The target was a BrnT family toxin from Pseudomonadota.

Target sequence: MELEYDPNKRDKTLTERGLDFARAVEVFAGHHFTLEDTREEYVESRYITVGTLDGRMIVMVWTPRGEARRIISMRKANDREQARYAHRLG

Starting nanobody, numbered sequentially along the chain: QVKLEESGGGLVQAGGSLRLSCAASGRTDSISLMGWFRQTPGKERELVAAIAWNEPFTHYADSVKGRFTISRDNAKSTVYLQMNSLKPEDTAVYYCAALLPGAPGYYWGPGTQVTVSS

Folding the sequences together gives this model.
Amino acid sequence: MELEYDPNKRDKTLTERGLDFARAVEVFAGHHFTLEDTREEYVESRYITVGTLDGRMIVMVWTPRGEARRIISMRKANDREQARYAHRLG
Amino acid sequence: QVKLEESGGGLVQAGGSLRLSCAASGRTDSISLMGWFRQTPGKERELVAAIAWNEPFTHYADSVKGRFTISRDNAKSTVYLQMNSLKPEDTAVYYCAALLPGAPGYYWGPGTQVTVSS
Repeated sequence: MELEYDPNKRDKTLTERGLDFARAVEVFAGHHFTLEDTREEYVESRYITVGTLDGRMIVMVWTPRGEARRIISMRKANDREQARYAHRLG
Repeated sequence: QVKLEESGGGLVQAGGSLRLSCAASGRTDSISLMGWFRQTPGKERELVAAIAWNEPFTHYADSVKGRFTISRDNAKSTVYLQMNSLKPEDTAVYYCAALLPGAPGYYWGPGTQVTVSS
């Protein structure tokens, strides 16, 4: 199973947020949890994974692509999310 | 602590193959990910390939996709990098790296030189 992503969106997110989609493998390999994203009726299934990168809580949205996971977005968790989810990451 | 020991580097002609190995010792029960980085003089280390230790995830740099294959043997705490169709631009010091949850960064091996002659 591999990662996929739009290279332009990866570069933009890295420049604007300091987060590299390529490092999602570290998030999935570490302590994390995943929720199905049911906020809307998406054409394809979407999932929200909360984990860590460099000790910081990270929120990723992704969708399955055959044998890969396509990263849609990556951002730092806000204060409310950190308070709500800290205990679920250990 | 985790200690990493690389082997398998050397000199090879363009189009050739090499297989790198990295054995981990010490606190290996907590490893979450292992991988390979490479570095040329004057540049930052760049990720080559990574493999999750307890899940079926791999990731490759675009420059090596289809040519390099990462694999692991959990019983031996060892990761391998099969490098095929080598190019002169693959010449670098290759570093094994391991990530443990909660660590401030990667644990690094001492590195092994790979030189691809034209």

All structures and outcomes described here came from computation, and none was measured.

The first candidate carried F57L in the binder's CDR2 and was predicted to bind more readily than the starting design. Phe57 had rested against the target's Met1, Phe28 and Arg69. Leucine kept Met1 and Phe28 and exchanged Arg69 for Glu2 and Val25. Nearby, binder Glu55 gained a salt bridge to target Arg69, Thr58 a further hydrogen bond to the Met1 backbone, and His59 a contact with Leu3. The smaller hydrophobic side chain may have let the whole loop settle better. This candidate became the current lead.

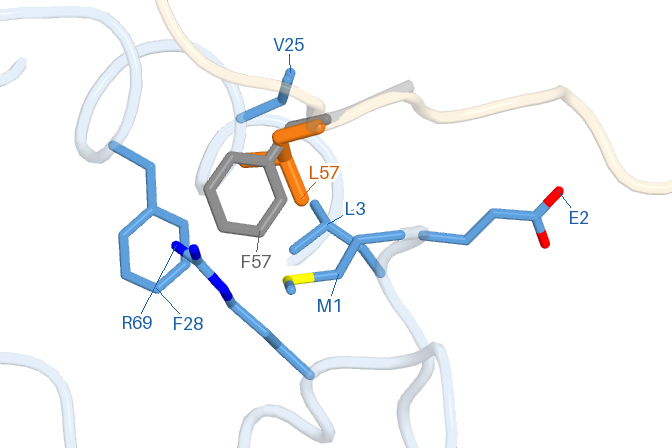
F57L beside target Met1, Val25, Phe28 and Arg69, with the old side chain in gray, the new one in orange and the target's residues in blue. These views use one predicted model apiece and draw its polar contacts as dashes; some don't hold up in repeat predictions, and the text doesn't count them.

For L33S/T58E, predicted affinity fell far below that of the current lead, and the binder could not be placed reliably. In CDR1, Leu33 had covered the target's helical residues Val25, Glu26 and Ala29, while Thr58 had paired its backbone with the strand at Met1 and Leu3. Serine offers little nonpolar surface, and glutamate would bring negative charge near target Glu2. Either could have been responsible.

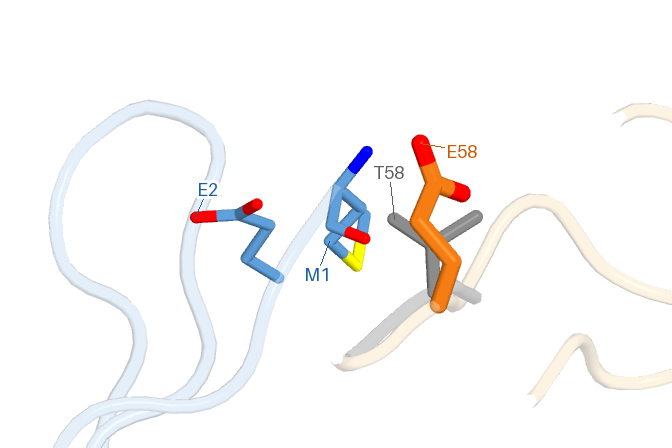
T58E with target Met1 and Glu2.

Candidate S32G/L99W was classed as lowering the modelled affinity. Binder Ser32 had leaned on target Ala29, which glycine only grazed. In CDR3, tryptophan left Leu99's partner, Glu26, for Ala29 and Gly30. Binder Pro101 gained Gly30, but Ala52 lost Ala29 and Leu57 lost Met1. The large ring may have displaced the binder, although its effect could not be separated from that of glycine.

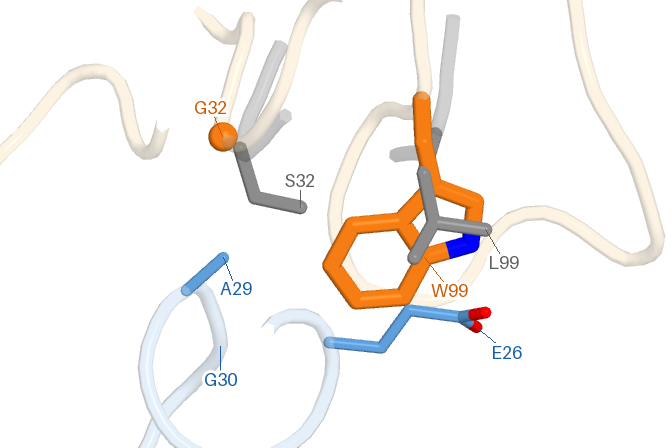
S32G/L99W with target Glu26, Ala29 and Gly30.

With L57A, the binder was expected to bind far less readily than the current lead, and no dependable binding geometry emerged. Leucine had filled the space among the target's Met1, Glu2, Val25 and Phe28. A lone methyl group probably left this largely hydrophobic site underfilled, so the advantage of leucine over phenylalanine was not simply one of smaller size.

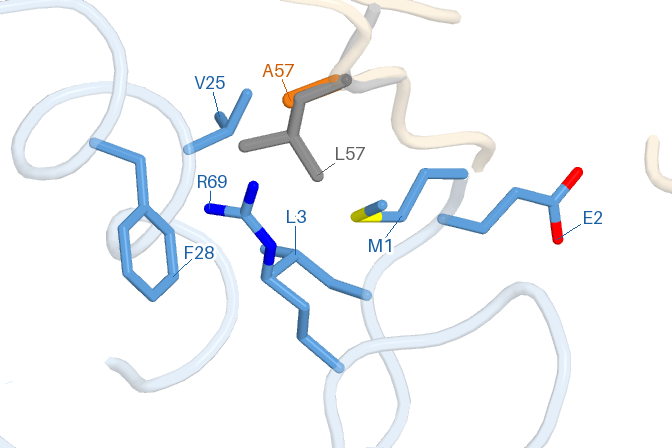
L57A laid onto the earlier design's pose, with target Met1, Val25, Phe28 and Arg69.

For T58V/Y106K, computed affinity dropped steeply, and the arrangement of the complex was uncertain. Valine retains threonine's shape but lacks the hydroxyl available for hydrogen bonding to the backbone of target Met1. In CDR3, Tyr106 had both lain against target Glu26 and hydrogen-bonded to it. Lysine would complement that residue's charge but lacks the ring. Neither replacement could be blamed individually.

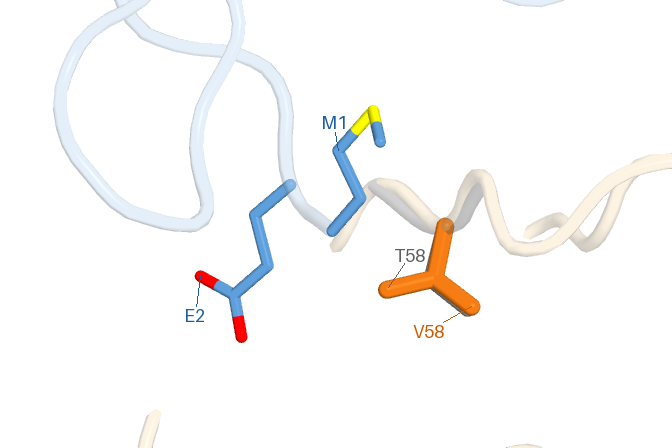
T58V with target Met1 and Glu2.

Candidate T58P was rated as strongly affinity-lowering in the prediction, with no trustworthy placement on the target. Thr58 had joined CDR2 to the target's first strand through backbone hydrogen bonds with Met1 and Leu3. Proline has no amide hydrogen to donate, restricts the backbone and also lacks the hydroxyl, so it probably disrupted this pairing.

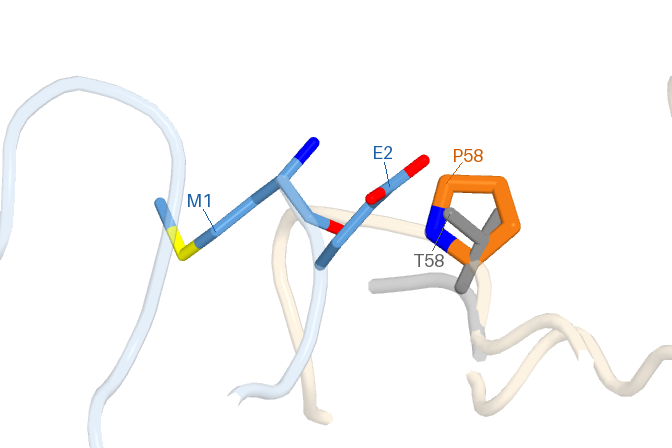
T58P laid onto the earlier design's pose, with target Met1 and Glu2.

Bearing L33A, the binder was predicted to engage the target less readily than the current lead. Where leucine had spanned target Val25, Glu26 and Ala29, alanine just brushed Ala29. The helix face apparently called for a nonpolar side chain long enough to reach across it.

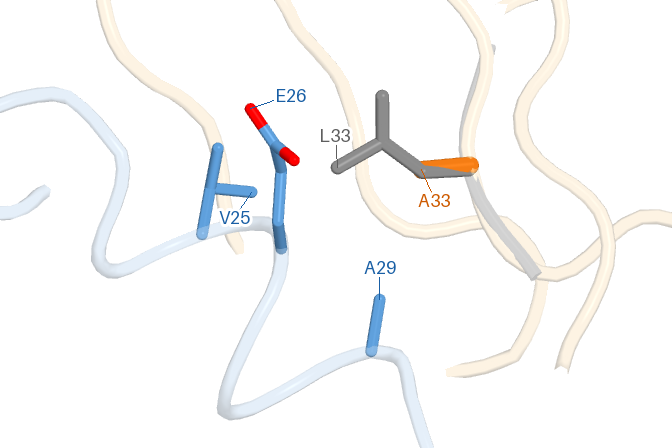
L33A with target Val25, Glu26 and Ala29.

For E55Y/H59W, both in CDR2, modelled affinity went down. Tyrosine traded Glu55's salt bridge with target Arg69 for a hydrogen bond and added contacts with target Met1, Phe28 and His32. Tryptophan kept His59's contacts with Leu3, Ala22 and Val25 but lost Tyr5. Elsewhere, binder Leu57 reached Leu3 and Leu33 slipped off Glu26. The added aromatic surface seemingly did not repay these losses, though the share of each replacement was unresolved.

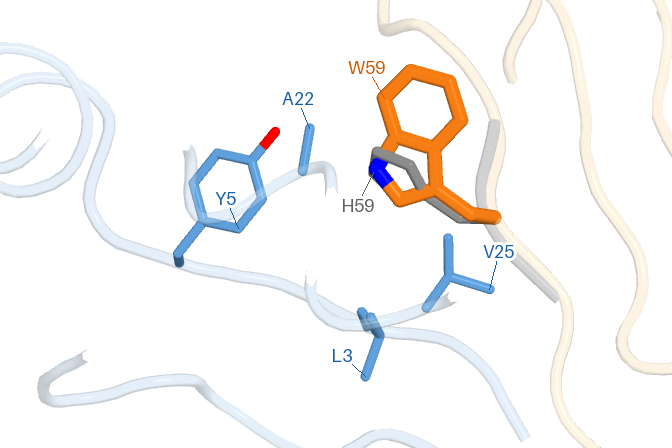
H59W with target Leu3, Tyr5, Ala22 and Val25.

Candidate P101L/P104I, altered twice in CDR3, was computed to be affinity-enhancing. In the current lead, Pro101 had no persistent partner and Pro104 only skimmed target Asp54. Leu101 lay against the target's Gly30 and His31, and Ile104 against Asp54 and Gly55. Glycines leave the backbone exposed, and the longer aliphatic side chains plausibly exploited that access on both loops. Removing the prolines may also have freed CDR3 to adjust. The pair was carried forward together as the current lead.

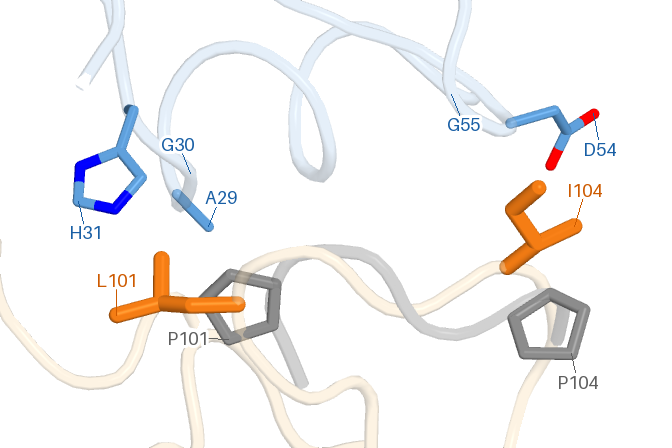
P101L/P104I with target Gly30, His31, Asp54 and Gly55.

With A52L/A103E added, the binder was expected to bind more readily still. In CDR2, Ala52 had touched only target Ala29, whereas leucine also reached Phe28. Binder Ser32 gained a hydrogen bond to the Ala29 backbone and Leu57 a contact with Arg69, while Leu33 lost Glu26 and His59 lost Val25. Position 103 in CDR3 had no lasting target contact before or after. Leucine's fuller coverage of the helix was thus the likelier explanation, though this comparison did not isolate it. Both replacements entered the current lead.

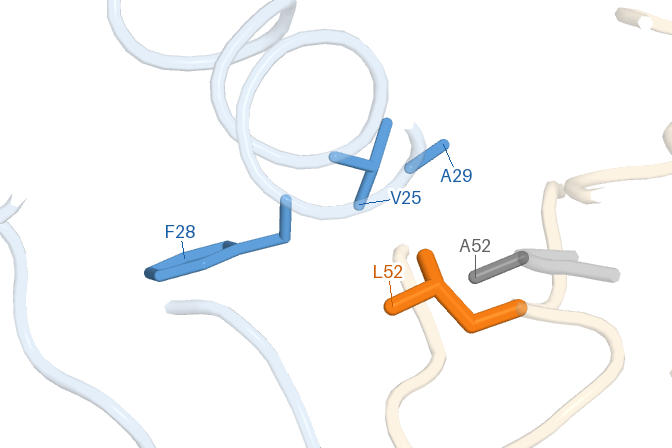
A52L with target Val25, Phe28 and Ala29.

For E55G, predicted affinity fell sharply, and the binder had no well-defined position. The replacement removed the carboxylate that had paired with target Arg69, and glycine may also have loosened CDR2. Together with the earlier tyrosine candidate, this suggested that the charge pair helped to anchor the loop.

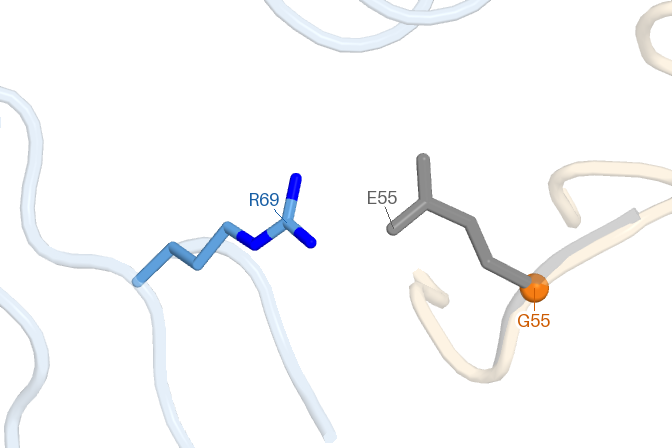
E55G laid onto the earlier design's pose, with target Arg69.

Candidate I104H was classed as roughly preserving the computed affinity. Histidine kept isoleucine's contact with target Gly55 but not the one with Asp54, which therefore seemed to contribute little. With no clear gain, the current lead retained isoleucine.

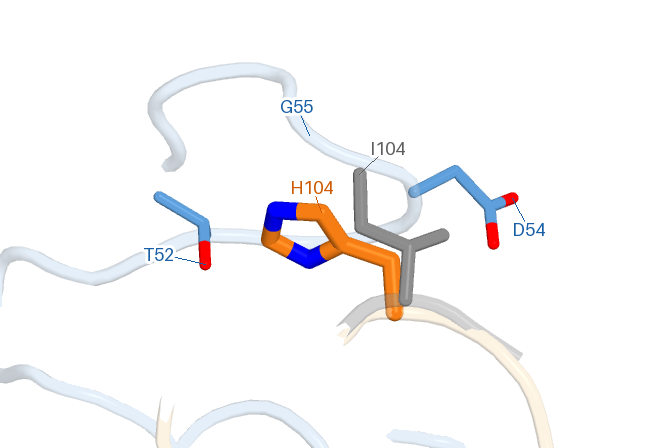
I104H with target Thr52, Asp54 and Gly55.

Carrying L99K, the binder was predicted to bind more readily than the current lead. Leucine had offered only a nonpolar surface to target Glu26. Lysine preserved that contact and added a salt bridge, and binder Leu33 regained its own contact with Glu26. A hydrocarbon stem ending in a positive charge appeared well matched to this acidic residue, and the candidate became the current lead.

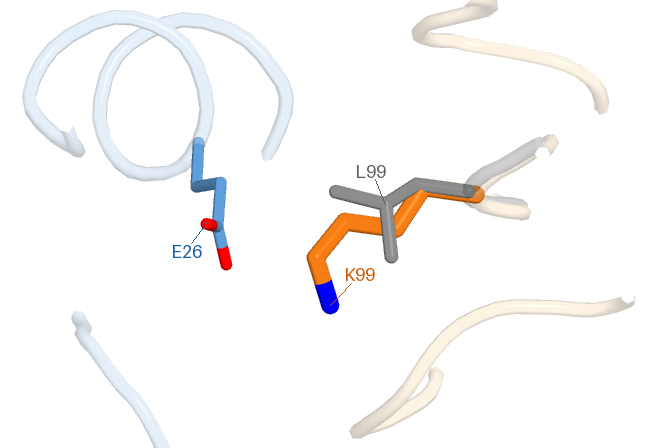
L99K with target Glu26.

For L33R, modelled affinity declined steeply, and no credible docking arrangement was found. Leu33 had sat against target Glu26 and Ala29. Although arginine could in principle pair with Glu26, binder Lys99 already did so. A long, charged side chain was probably hard to accommodate where leucine had fitted against the helix.

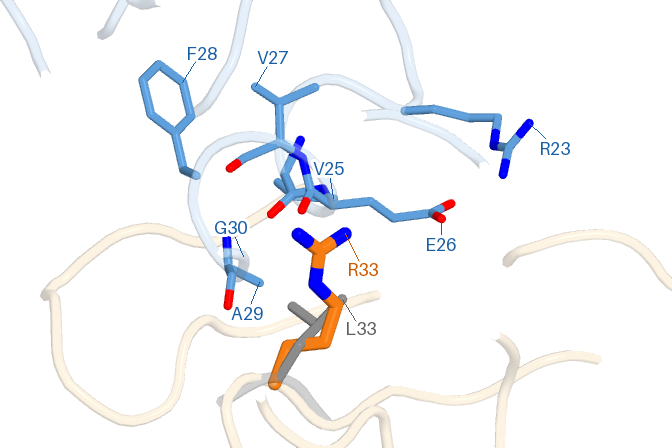
L33R laid onto the earlier design's pose, with target Val25, Glu26, Ala29 and Gly30.

Candidate L101I was rated as leaving predicted affinity about the same. Isoleucine met target Gly30 and His31 just as leucine had, suggesting that this site was indifferent to where the side chain branched. Leucine stayed in the current lead.

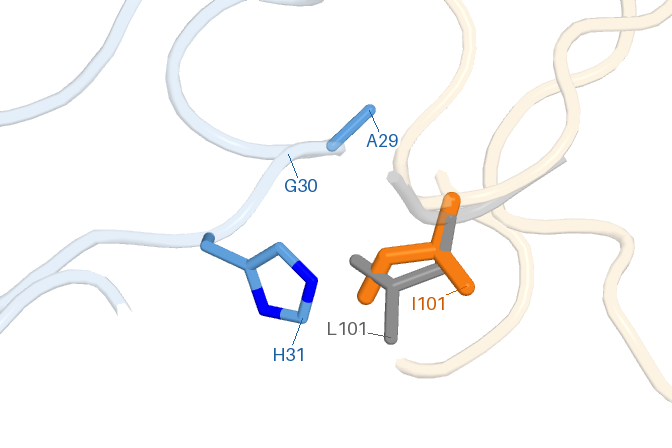
L101I with target Ala29, Gly30 and His31.

With the reversion L52A, the binder was expected to bind less readily than the current lead. Alanine kept target Ala29 but no longer reached Phe28, and binder Ser32 lost its hydrogen bond to the Ala29 backbone. A backbone hydrogen bond from Pro56 to Met1 and a contact from His59 to Val25 returned, evidently without compensating. Because Glu103 remained in place, this comparison showed a contribution from Leu52 itself, which was retained.

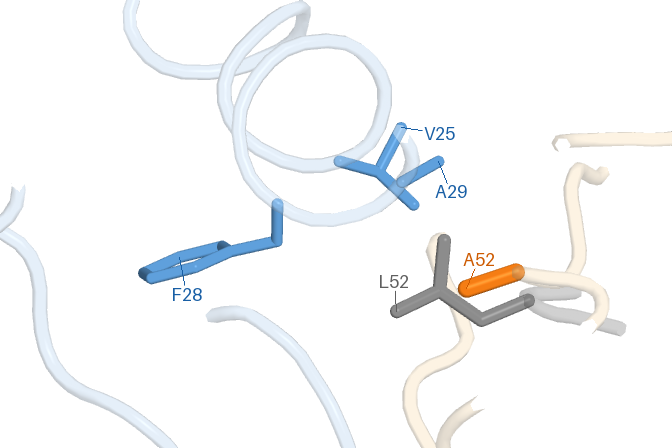
L52A with target Val25, Phe28 and Ala29.

The best design overall combined A52L/F57L/L99K/P101L/A103E/P104I. Its interface was modelled with confidence, and it was predicted to bind far better than the starting nanobody.

Final sequence: QVKLEESGGGLVQAGGSLRLSCAASGRTDSISLMGWFRQTPGKERELVAAILWNEPLTHYADSVKGRFTISRDNAKSTVYLQMNSLKPEDTAVYYCAAKLLGEIGYYWGPGTQVTVSS

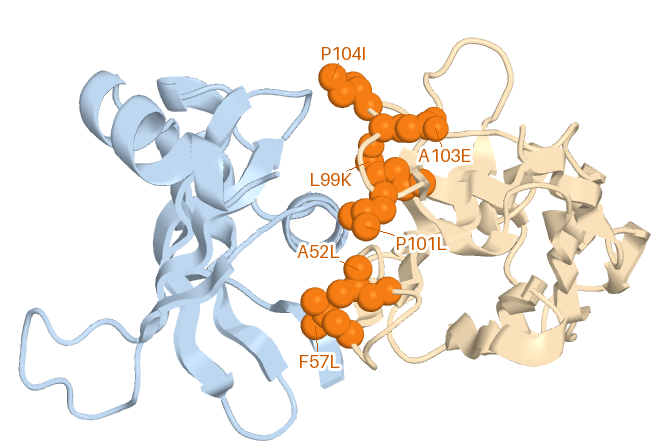
The whole final complex, with the target in pale blue, the binder in pale orange and the side chains that differ from the start as orange spheres.

The predictions favored a binder that covered the target's helix from Val25 to Ala29, and the adjoining first strand, with medium-sized aliphatic side chains. Leucine suited binder positions 33, 52 and 57, and alanine fared worse at each. Phenylalanine was also inferior at 57, and arginine was strongly disfavored at 33. Along the strand, the favored design kept Thr58 for backbone pairing with target Met1 and Leu3, a role for which proline appeared unsuitable.

Around this core, the predictions favored complementary charges: glutamate at binder position 55 facing target Arg69, and lysine at 99 facing Glu26. Glycine at 55 was a replacement to avoid. Binder Ser32 at Ala29, His59 at Leu3, Tyr5 and Ala22, and Tyr106 at Glu26 supplied further contacts, but they were replaced only in pairs with other positions, so their individual requirements remained open. The target's loops appeared more tolerant, accepting leucine or isoleucine at binder position 101 and isoleucine or histidine at 104 in place of the original pair of prolines. Both candidates that introduced tryptophan fared worse, each alongside a second replacement, so the predictions gave no support to adding bulk at the expense of established contacts.